# A nanobody against an XRE family regulator, swap by swap

An aspartate lies amid a cluster of charges on one of the target's helices, right after another aspartate and shortly before three consecutive lysines. The target is an XRE family transcriptional regulator from Pseudomonadota, possibly just one domain of it, and the binder is a nanobody. All structures and binding changes here are computed predictions, not observations.

Target: MRMRSELMMSLDDLIKKKAWTQAEAARHLGITQPRVSELVNGKIQLFSLDQLMTLLARAGYRVEMKVKKIRAQKRAA

Starting nanobody: QVQLQESGGGSVQAGGSLRLSCVASGSISSFFSMDWYRQAPGKQRELVAGIISESILLYGDFVKGRFTISRDNAKNTVYLQMDSLKPEDTAVYYCAALRGGFGPRSRKYWGHGTQVTVSS

The two are predicted to dock like this:
């Protein structure tokens, strides 16, 4: 979904900036080359949010998610 | 068309703090992500932190909770608060913005960089 597509695009961008081949990405991410192909081709429904966060962690990046509560700014007793 | 201007760099001693700012010449809400990268001499440019949309934050493991990325959409500004600085944090820090969607149509824009120097 939207959050999964966002994490997948971040992984795709990281692979591009690292200049990894799909074989190199597979080794660094601990997955198969066909799995890397699914990732970079945006097959979002083949990946869970947890799997994508794990792949980012293997690439050396930690994900934080913030819940933004705009109305909570004026939380009175 | 997009211009990014970093500020806030400088020299500090180890353990010190700096806050970097990046002002964009367009609405930052139109970008997929706003990021901070760094490049030390002889090394590749590396992602330090990024904001994806408004709710997803990425940090390099080397940050270890010492840096905080944030944004102010009204001021078209992204910040990097850097605390507990170490000599290995010495680098030119670049603001970057990623426009476009997934795949080959994405576009990344870069600022000119701001120097951060941490002495022991």
């Amino acid at each position: 979904m939207r959050m999964r597509s966002e994490l997948m695009m971040s992984l795709d961008d990281l692979i591009k900036k690292k200049a990894w081949t799909q074989a190199e990405a597979a080794r660094h991410l601990g997955i198969t080359q066909p799995r890397v192909s699914e990732l970079v081709n945006g097959k979002i429904q083949l990946f869970s949010l947890d799997q994508l966060m794990t792949l980012l962690a293997r690439a050396g990046y930690r994900v934080e998610m913030k819940v933004k509560k705009i109305r909570a700014q004026k939380r009175a007793a | 068309q997009v211009q990014l201007q970093e500020s806030g760099g400088g020299s500090v001693q180890a353990g010190g703090s700096l806050r970097l700012s990046c002002v964009a010449s367009g609405s930052i809400s139109s970008f997929f992500s706003m990021d901070w990268y760094r490049q030390a001499p002889g090394k590749q440019r590396e992602l330090v932190a990024g904001i994806i949309s408004e709710s997803i934050l990425l940090y390099g493991d080397f940050v270890k909770g010492r840096f905080t990325i944030s944004r102010d959409n009204a001021k078209n500004t992204v910040y990097l608060q850097m605390d507990s600085l170490k000599p290995e944090d010495t680098a030119v820090y670049y603001c970057a913005a990623l426009r476009g969607g997934f795949g080959p149509r994405s576009r990344k824009y870069w600022g000119h960089g701001t120097q951060v120097t941490v002495s022991s």

Numbering runs sequentially along each chain rather than following an antibody scheme. Every swap is in the binder, and each design is compared with the working design, the best so far.

## Design 1: I52D/F102M/K108D

I52 rests on target E6, F102 on target M8, M9, D12 and G42, and K108 forms a salt bridge with target D13 while lying against K17.

Q: Should I52D/F102M/K108D bind worse than the starting nanobody?

A: Yes, far worse by prediction. The model finds no reliable placement, so the new contacts are unknown. Both aspartates may be repelled by the acids their predecessors touched.

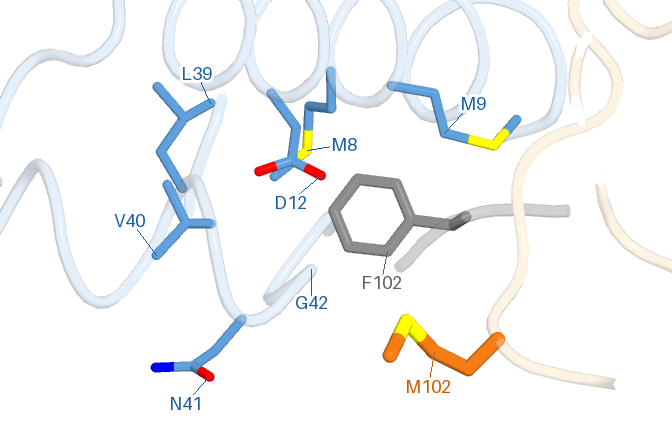
F102M laid onto the earlier pose near target M8, M9, D12 and G42, with the old side chain gray, the new one orange and target residues blue. The close-ups each come from a single predicted structure, whose polar contacts are dashed; the text counts only contacts that most of the models share.

## Design 2: F32Y/I56Y

F32 in CDR1 touches target E6 and M9. I56 in CDR2 touches target M3, E6 and L7.

Q: Would binding be better or worse after F32Y/I56Y?

A: Much worse, the model predicts, again without a trustworthy pose. Tyrosine may be too bulky at 56, though the added hydroxyl at 32 could also be responsible.

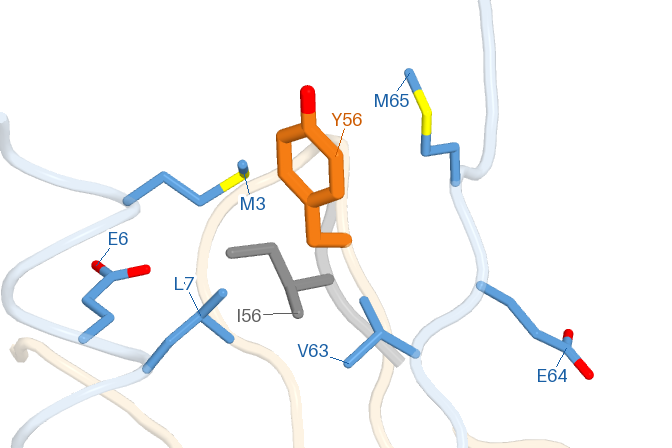
I56Y with target M3, E6, L7 and V63.

## Design 3: L98R/K108S

Both positions are in CDR3. L98 has no lasting contact, while K108 pairs with target D13 but sits near the like charge of target K17.

Q: How does L98R/K108S affect the favourability of binding?

A: Predicted favourability rises greatly, and this becomes the working design. R98 forms salt bridges with target D12 and D13, despite nearby K16, and S108 only grazes D13 and K17. Binder Y37 and A96 now meet target K17, and binder R45 hydrogen-bonds to target K18. The positive charge seems better placed at 98, where it reaches both acids without crowding K17.

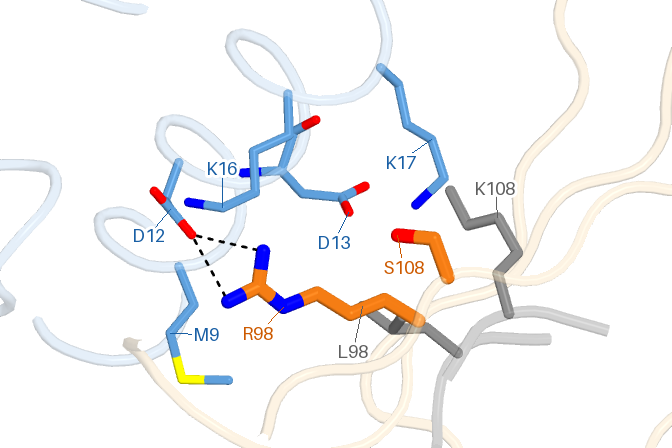
L98R/K108S with target D12, D13, K16 and K17.

## Design 4: A97Y/S108V

A97 makes a backbone hydrogen bond to target K17, which S108 brushes along with D13.

Q: Does A97Y/S108V cost any binding?

A: Yes, a large loss is predicted. V108 lies against target K17, but Y97 keeps no steady contact. The larger side chains may disturb the base of CDR3, costing that hydrogen bond.

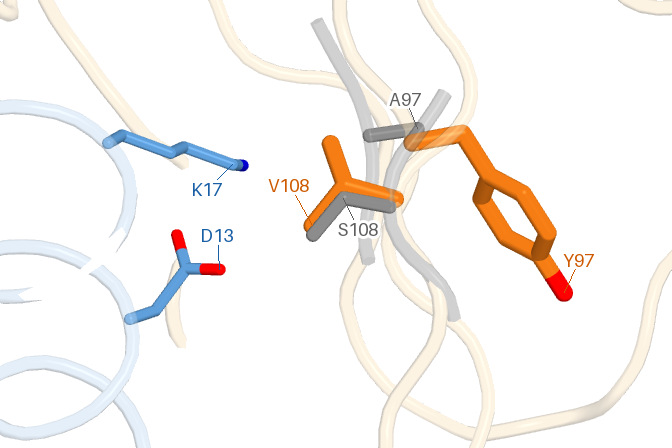
A97Y/S108V with target D13 and K17.

## Design 5: S53G/G101R

S53 in CDR2 now only skims target E6, and G101 in CDR3 skims target M9.

Q: Does S53G/G101R make the association less stable?

A: Yes, the modelled association weakens. Both new residues remain marginal, and binder D35 even gains a salt bridge to target K17. The contacts do not explain the loss.

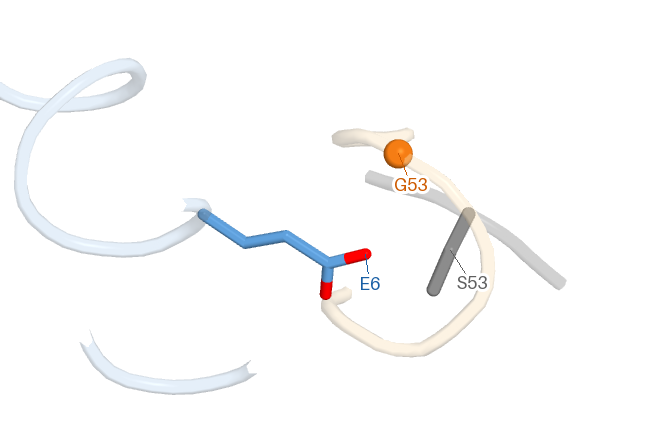
S53G beside target E6.

## Design 6: I52Y/S53N/Y59R

In CDR2, I52 rests on target E6 and S53 grazes it. Y59 pairs backbones with target R62 and leans on E64.

Q: Is I52Y/S53N/Y59R expected to bind worse than the working design?

A: Yes, worse. Y52 reaches target S10 and hydrogen-bonds to D13, N53 hydrogen-bonds to target E6, and R59 keeps the backbone bond while adding a salt bridge to target E64. These polar contacts may not repay the cost of shedding water.

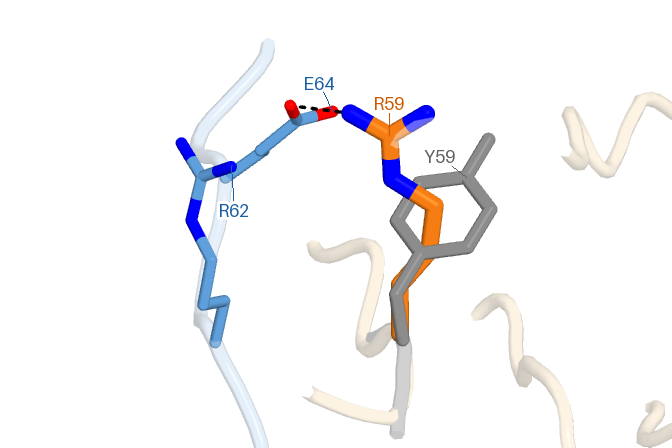
Y59R with target R62 and E64.

## Design 7: S55A/P104S/R107K

S55 pairs backbones with target K66. P104 and R107 in CDR3 have no regular partners.

Q: Better or worse after S55A/P104S/R107K?

A: Worse, according to the prediction. A55 keeps the bond, and S104 and K107 stay clear of the target, so contacts offer no explanation. Losing proline might loosen CDR3.

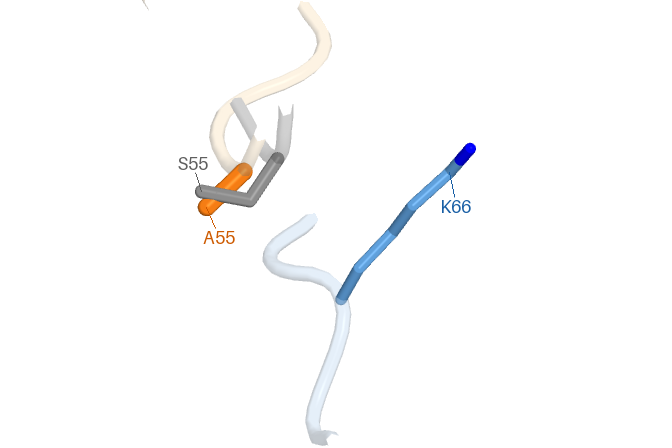
S55A beside target K66.

## Design 8: I56L/L58I

Binder I56 touches target E6 and L7, and binder L58 touches the target's L56 and V63.

Q: What does I56L/L58I do to the favourability of binding?

A: It goes up in the model, and both swaps join the working design. Binder L56 keeps its predecessor's contacts and adds target V63, while I58 settles against target Y61. Each swap only changes side-chain branching, so a closer hydrophobic fit is the likely reason.

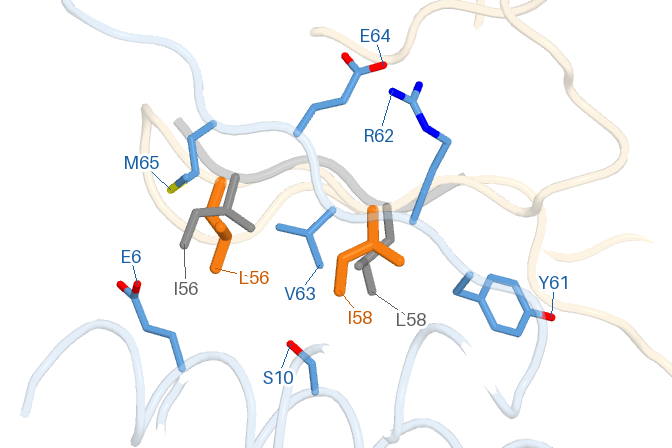
I56L/L58I with target E6, Y61 and V63.

## Design 9: A97W/F102S

A97 has its backbone bond to target K17. F102 now covers target M8, M9, D12, V40, N41 and G42.

Q: Is any binding given up with A97W/F102S?

A: Yes, predicted binding drops sharply. W97 loses the bond and scarcely reaches target K17, and S102 has no lasting contact. Serine is presumably too small to cover the ring's patch, though bulk at 97 may also hurt.

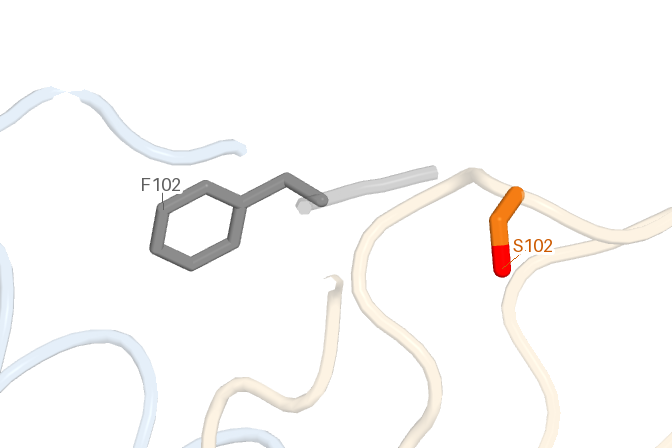
F102S with the old binder laid onto the new pose, and no target residue near enough to draw.

## Design 10: L56T/F102R

Binder L56 lies against target E6, L7 and V63, and F102 spans the patch from target M8 to G42.

Q: Does L56T/F102R destabilize the complex?

A: Yes, the computed complex is far less stable. T56 hydrogen-bonds to target E6 but gives up the packing, and R102 retains only target M8, M9 and G42. Binder A97 also loses its bond to target K17. Polar groups seem poor substitutes for hydrophobic surface here.

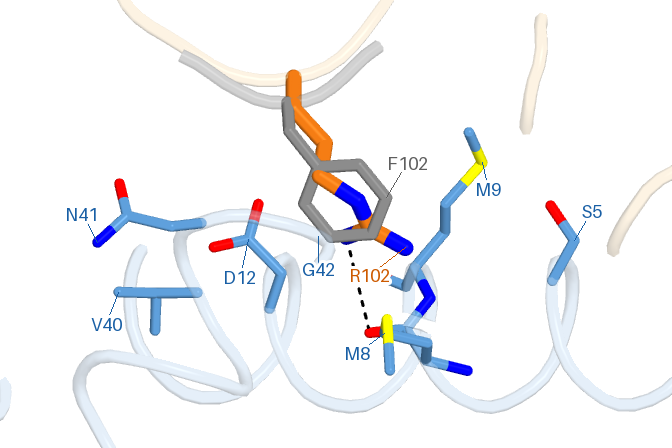
F102R with target M8, M9, D12 and G42.

## Design 11: S55G/R105K/S106Y

S55 pairs backbones with target K66. In CDR3, R105 has no steady partner and S106 just reaches target K16.

Q: Should S55G/R105K/S106Y bind worse than the working design?

A: No, it is predicted to bind better, and all three swaps carry forward. G55 keeps the backbone bond and K105 remains free. Y106 lies on target D13 and K16 and hydrogen-bonds to D13. Binder R98 adds a bond to the backbone of target M9 and no longer sits near K16. Tyrosine plausibly helps by offering both a flat face and a hydroxyl, but no design tests it alone.

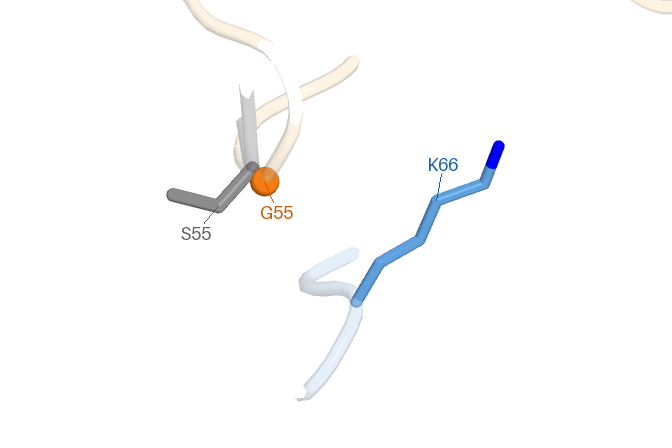
S55G beside target K66.

## Design 12: E54I/S108G

E54 in CDR2 makes no regular contact, and S108 grazes target K17.

Q: Would E54I/S108G leave binding better or worse?

A: Far worse in the prediction. I54 gains packing on target M3 and E6, G108 loses touch, and binder F102 slips off target V40. These modest changes hardly explain the drop, though glycine may make CDR3 too flexible.

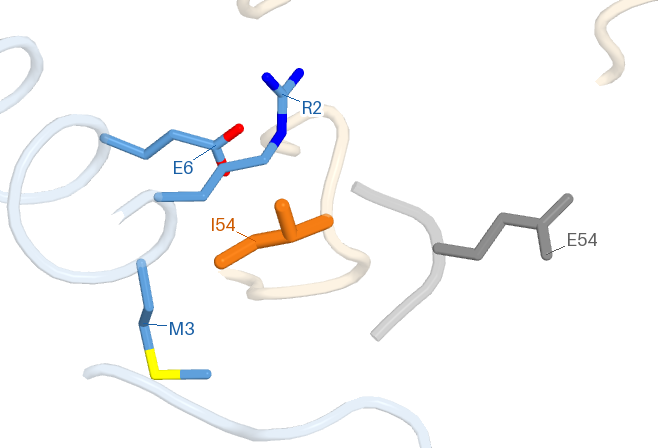
E54I near target M3 and E6, with the old binder laid onto the new pose.

## Design 13: E54R/L57F

E54 has no lasting partner. L57 pairs backbones with target E64 and rests on E64 and K66.

Q: How is the favourability of binding affected by E54R/L57F?

A: Predicted favourability is about the same, so the working design stays. R54 remains free, and F57 keeps the backbone bond and the contact with target K66, although binder R98 loses its salt bridge to target D13. The bond at 57 needs no particular side chain, which may explain the tolerance.

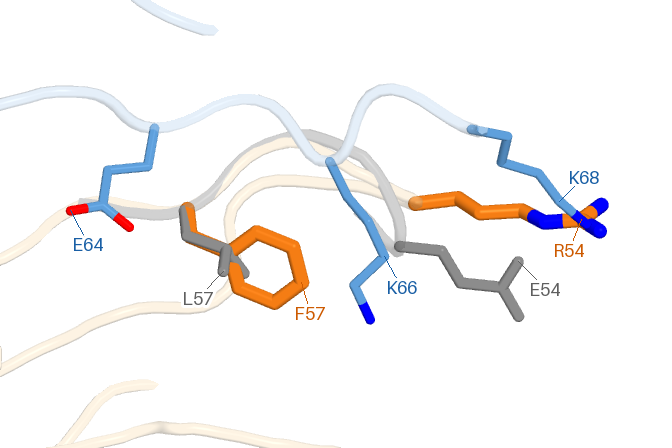
E54R/L57F with target E64, K66 and K68.

## Design 14: D35E/A97L

D35 in CDR1 sits near the like charge of target D13, and A97 bonds through its backbone to target K17.

Q: Does D35E/A97L cost anything in binding?

A: Yes, the model predicts a loss. E35 gains a salt bridge to target K17 but stays near D13. L97 keeps its bond, while binder R98 loses its bridge to target D13. Design 13 tolerated losing that bridge, so bulk at 97 or the longer acid seems the likelier cause.

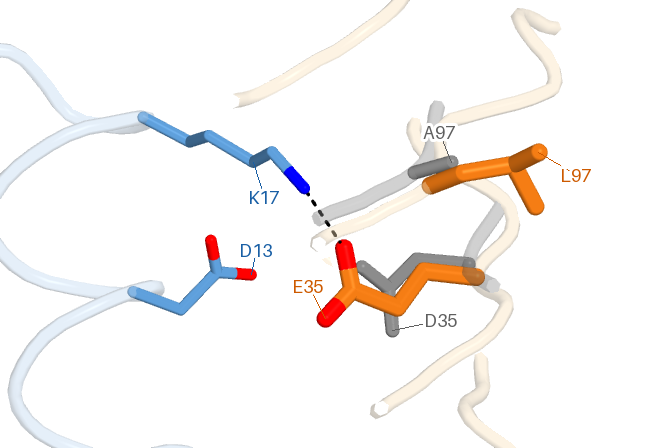
D35E/A97L with target D13 and K17.

## Design 15: G55D/L56K/L57I

G55 and L57 pair backbones with target K66 and E64, respectively. Between them, binder L56 lies against target E6, L7 and V63.

Q: Does G55D/L56K/L57I make the association less stable?

A: Yes, much less stable by prediction, with no dependable pose. A lysine facing hydrophobic target L7 and V63 is a plausible cause, though the other swaps may contribute.

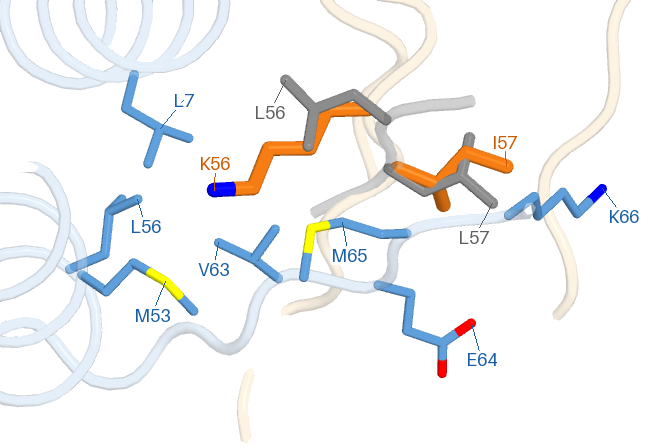
L56K/L57I laid onto the earlier pose near target L7, V63, E64 and K66.

## Design 16: D35N/L57S

D35 lies close to target D13. L57 bonds to the backbone of target E64 and rests on E64 and K66.

Q: Should D35N/L57S bind worse than the working design?

A: No, predicted binding is about the same, and neither swap is kept. N35 removes the like-charge pairing, S57 keeps only the backbone bond, and binder Y106 and S108 gain hydrogen bonds to target K17. The gains and the lost packing may cancel, or each may matter little.

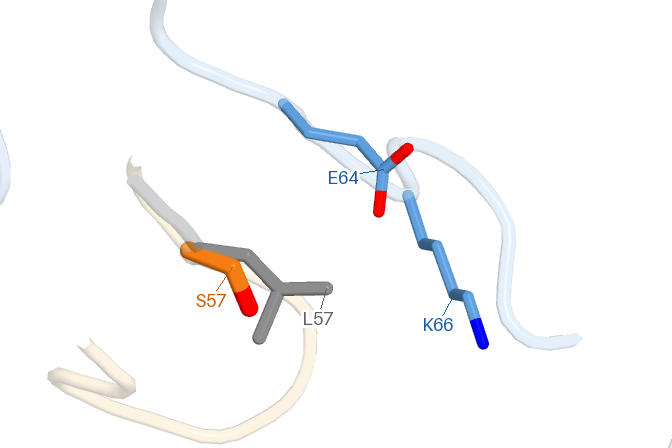
L57S with target E64 and K66.

## The resulting nanobody

Design 11 is the best overall, carrying S55G/I56L/L58I/L98R/R105K/S106Y/K108S. It is predicted to bind far better than the start, and the model is confident of its interface.

Final nanobody: QVQLQESGGGSVQAGGSLRLSCVASGSISSFFSMDWYRQAPGKQRELVAGIISEGLLIYGDFVKGRFTISRDNAKNTVYLQMDSLKPEDTAVYYCAARRGGFGPKYRSYWGHGTQVTVSS

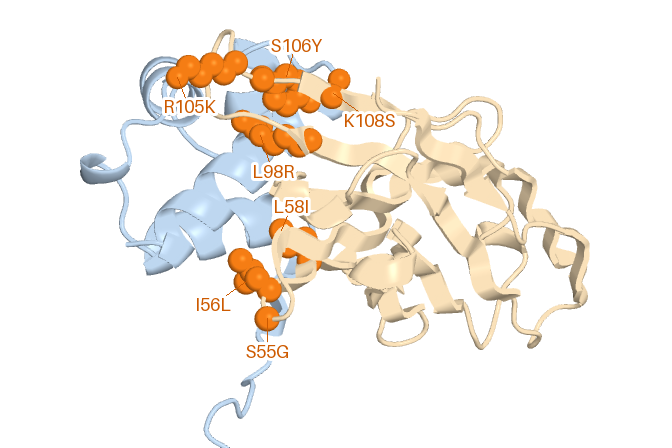
The final complex, with the target pale blue, the binder pale orange and the side chains that differ from the start as orange spheres.

## What this target wants

The swaps always came in groups, so each preference is an inference. The predictions favor a binder that runs alongside the target's strand, with binder positions 55, 57, 59 and 61 pairing backbones with target K66, E64, R62 and G60. Side chains can vary at 57. Binder L56 and I58 supply aliphatic packing between target L7, V63, L56 and Y61, supported by framework L47 on target L14 and Y61.

On the helical face, the predictions favor phenylalanine at binder 102 over target M8, M9 and V40 to G42, arginine at 98 for target D12 and D13, and tyrosine at 106 for target D13 and K16. Around target K17, they favor alanine at binder 97 and serine at 108.

They argue against enlarging 97, replacing F102, or putting polar, charged or aromatic residues at binder 56. Nor is an extra salt bridge enough: every design in which binder position 35 gains one to target K17 is predicted to bind worse.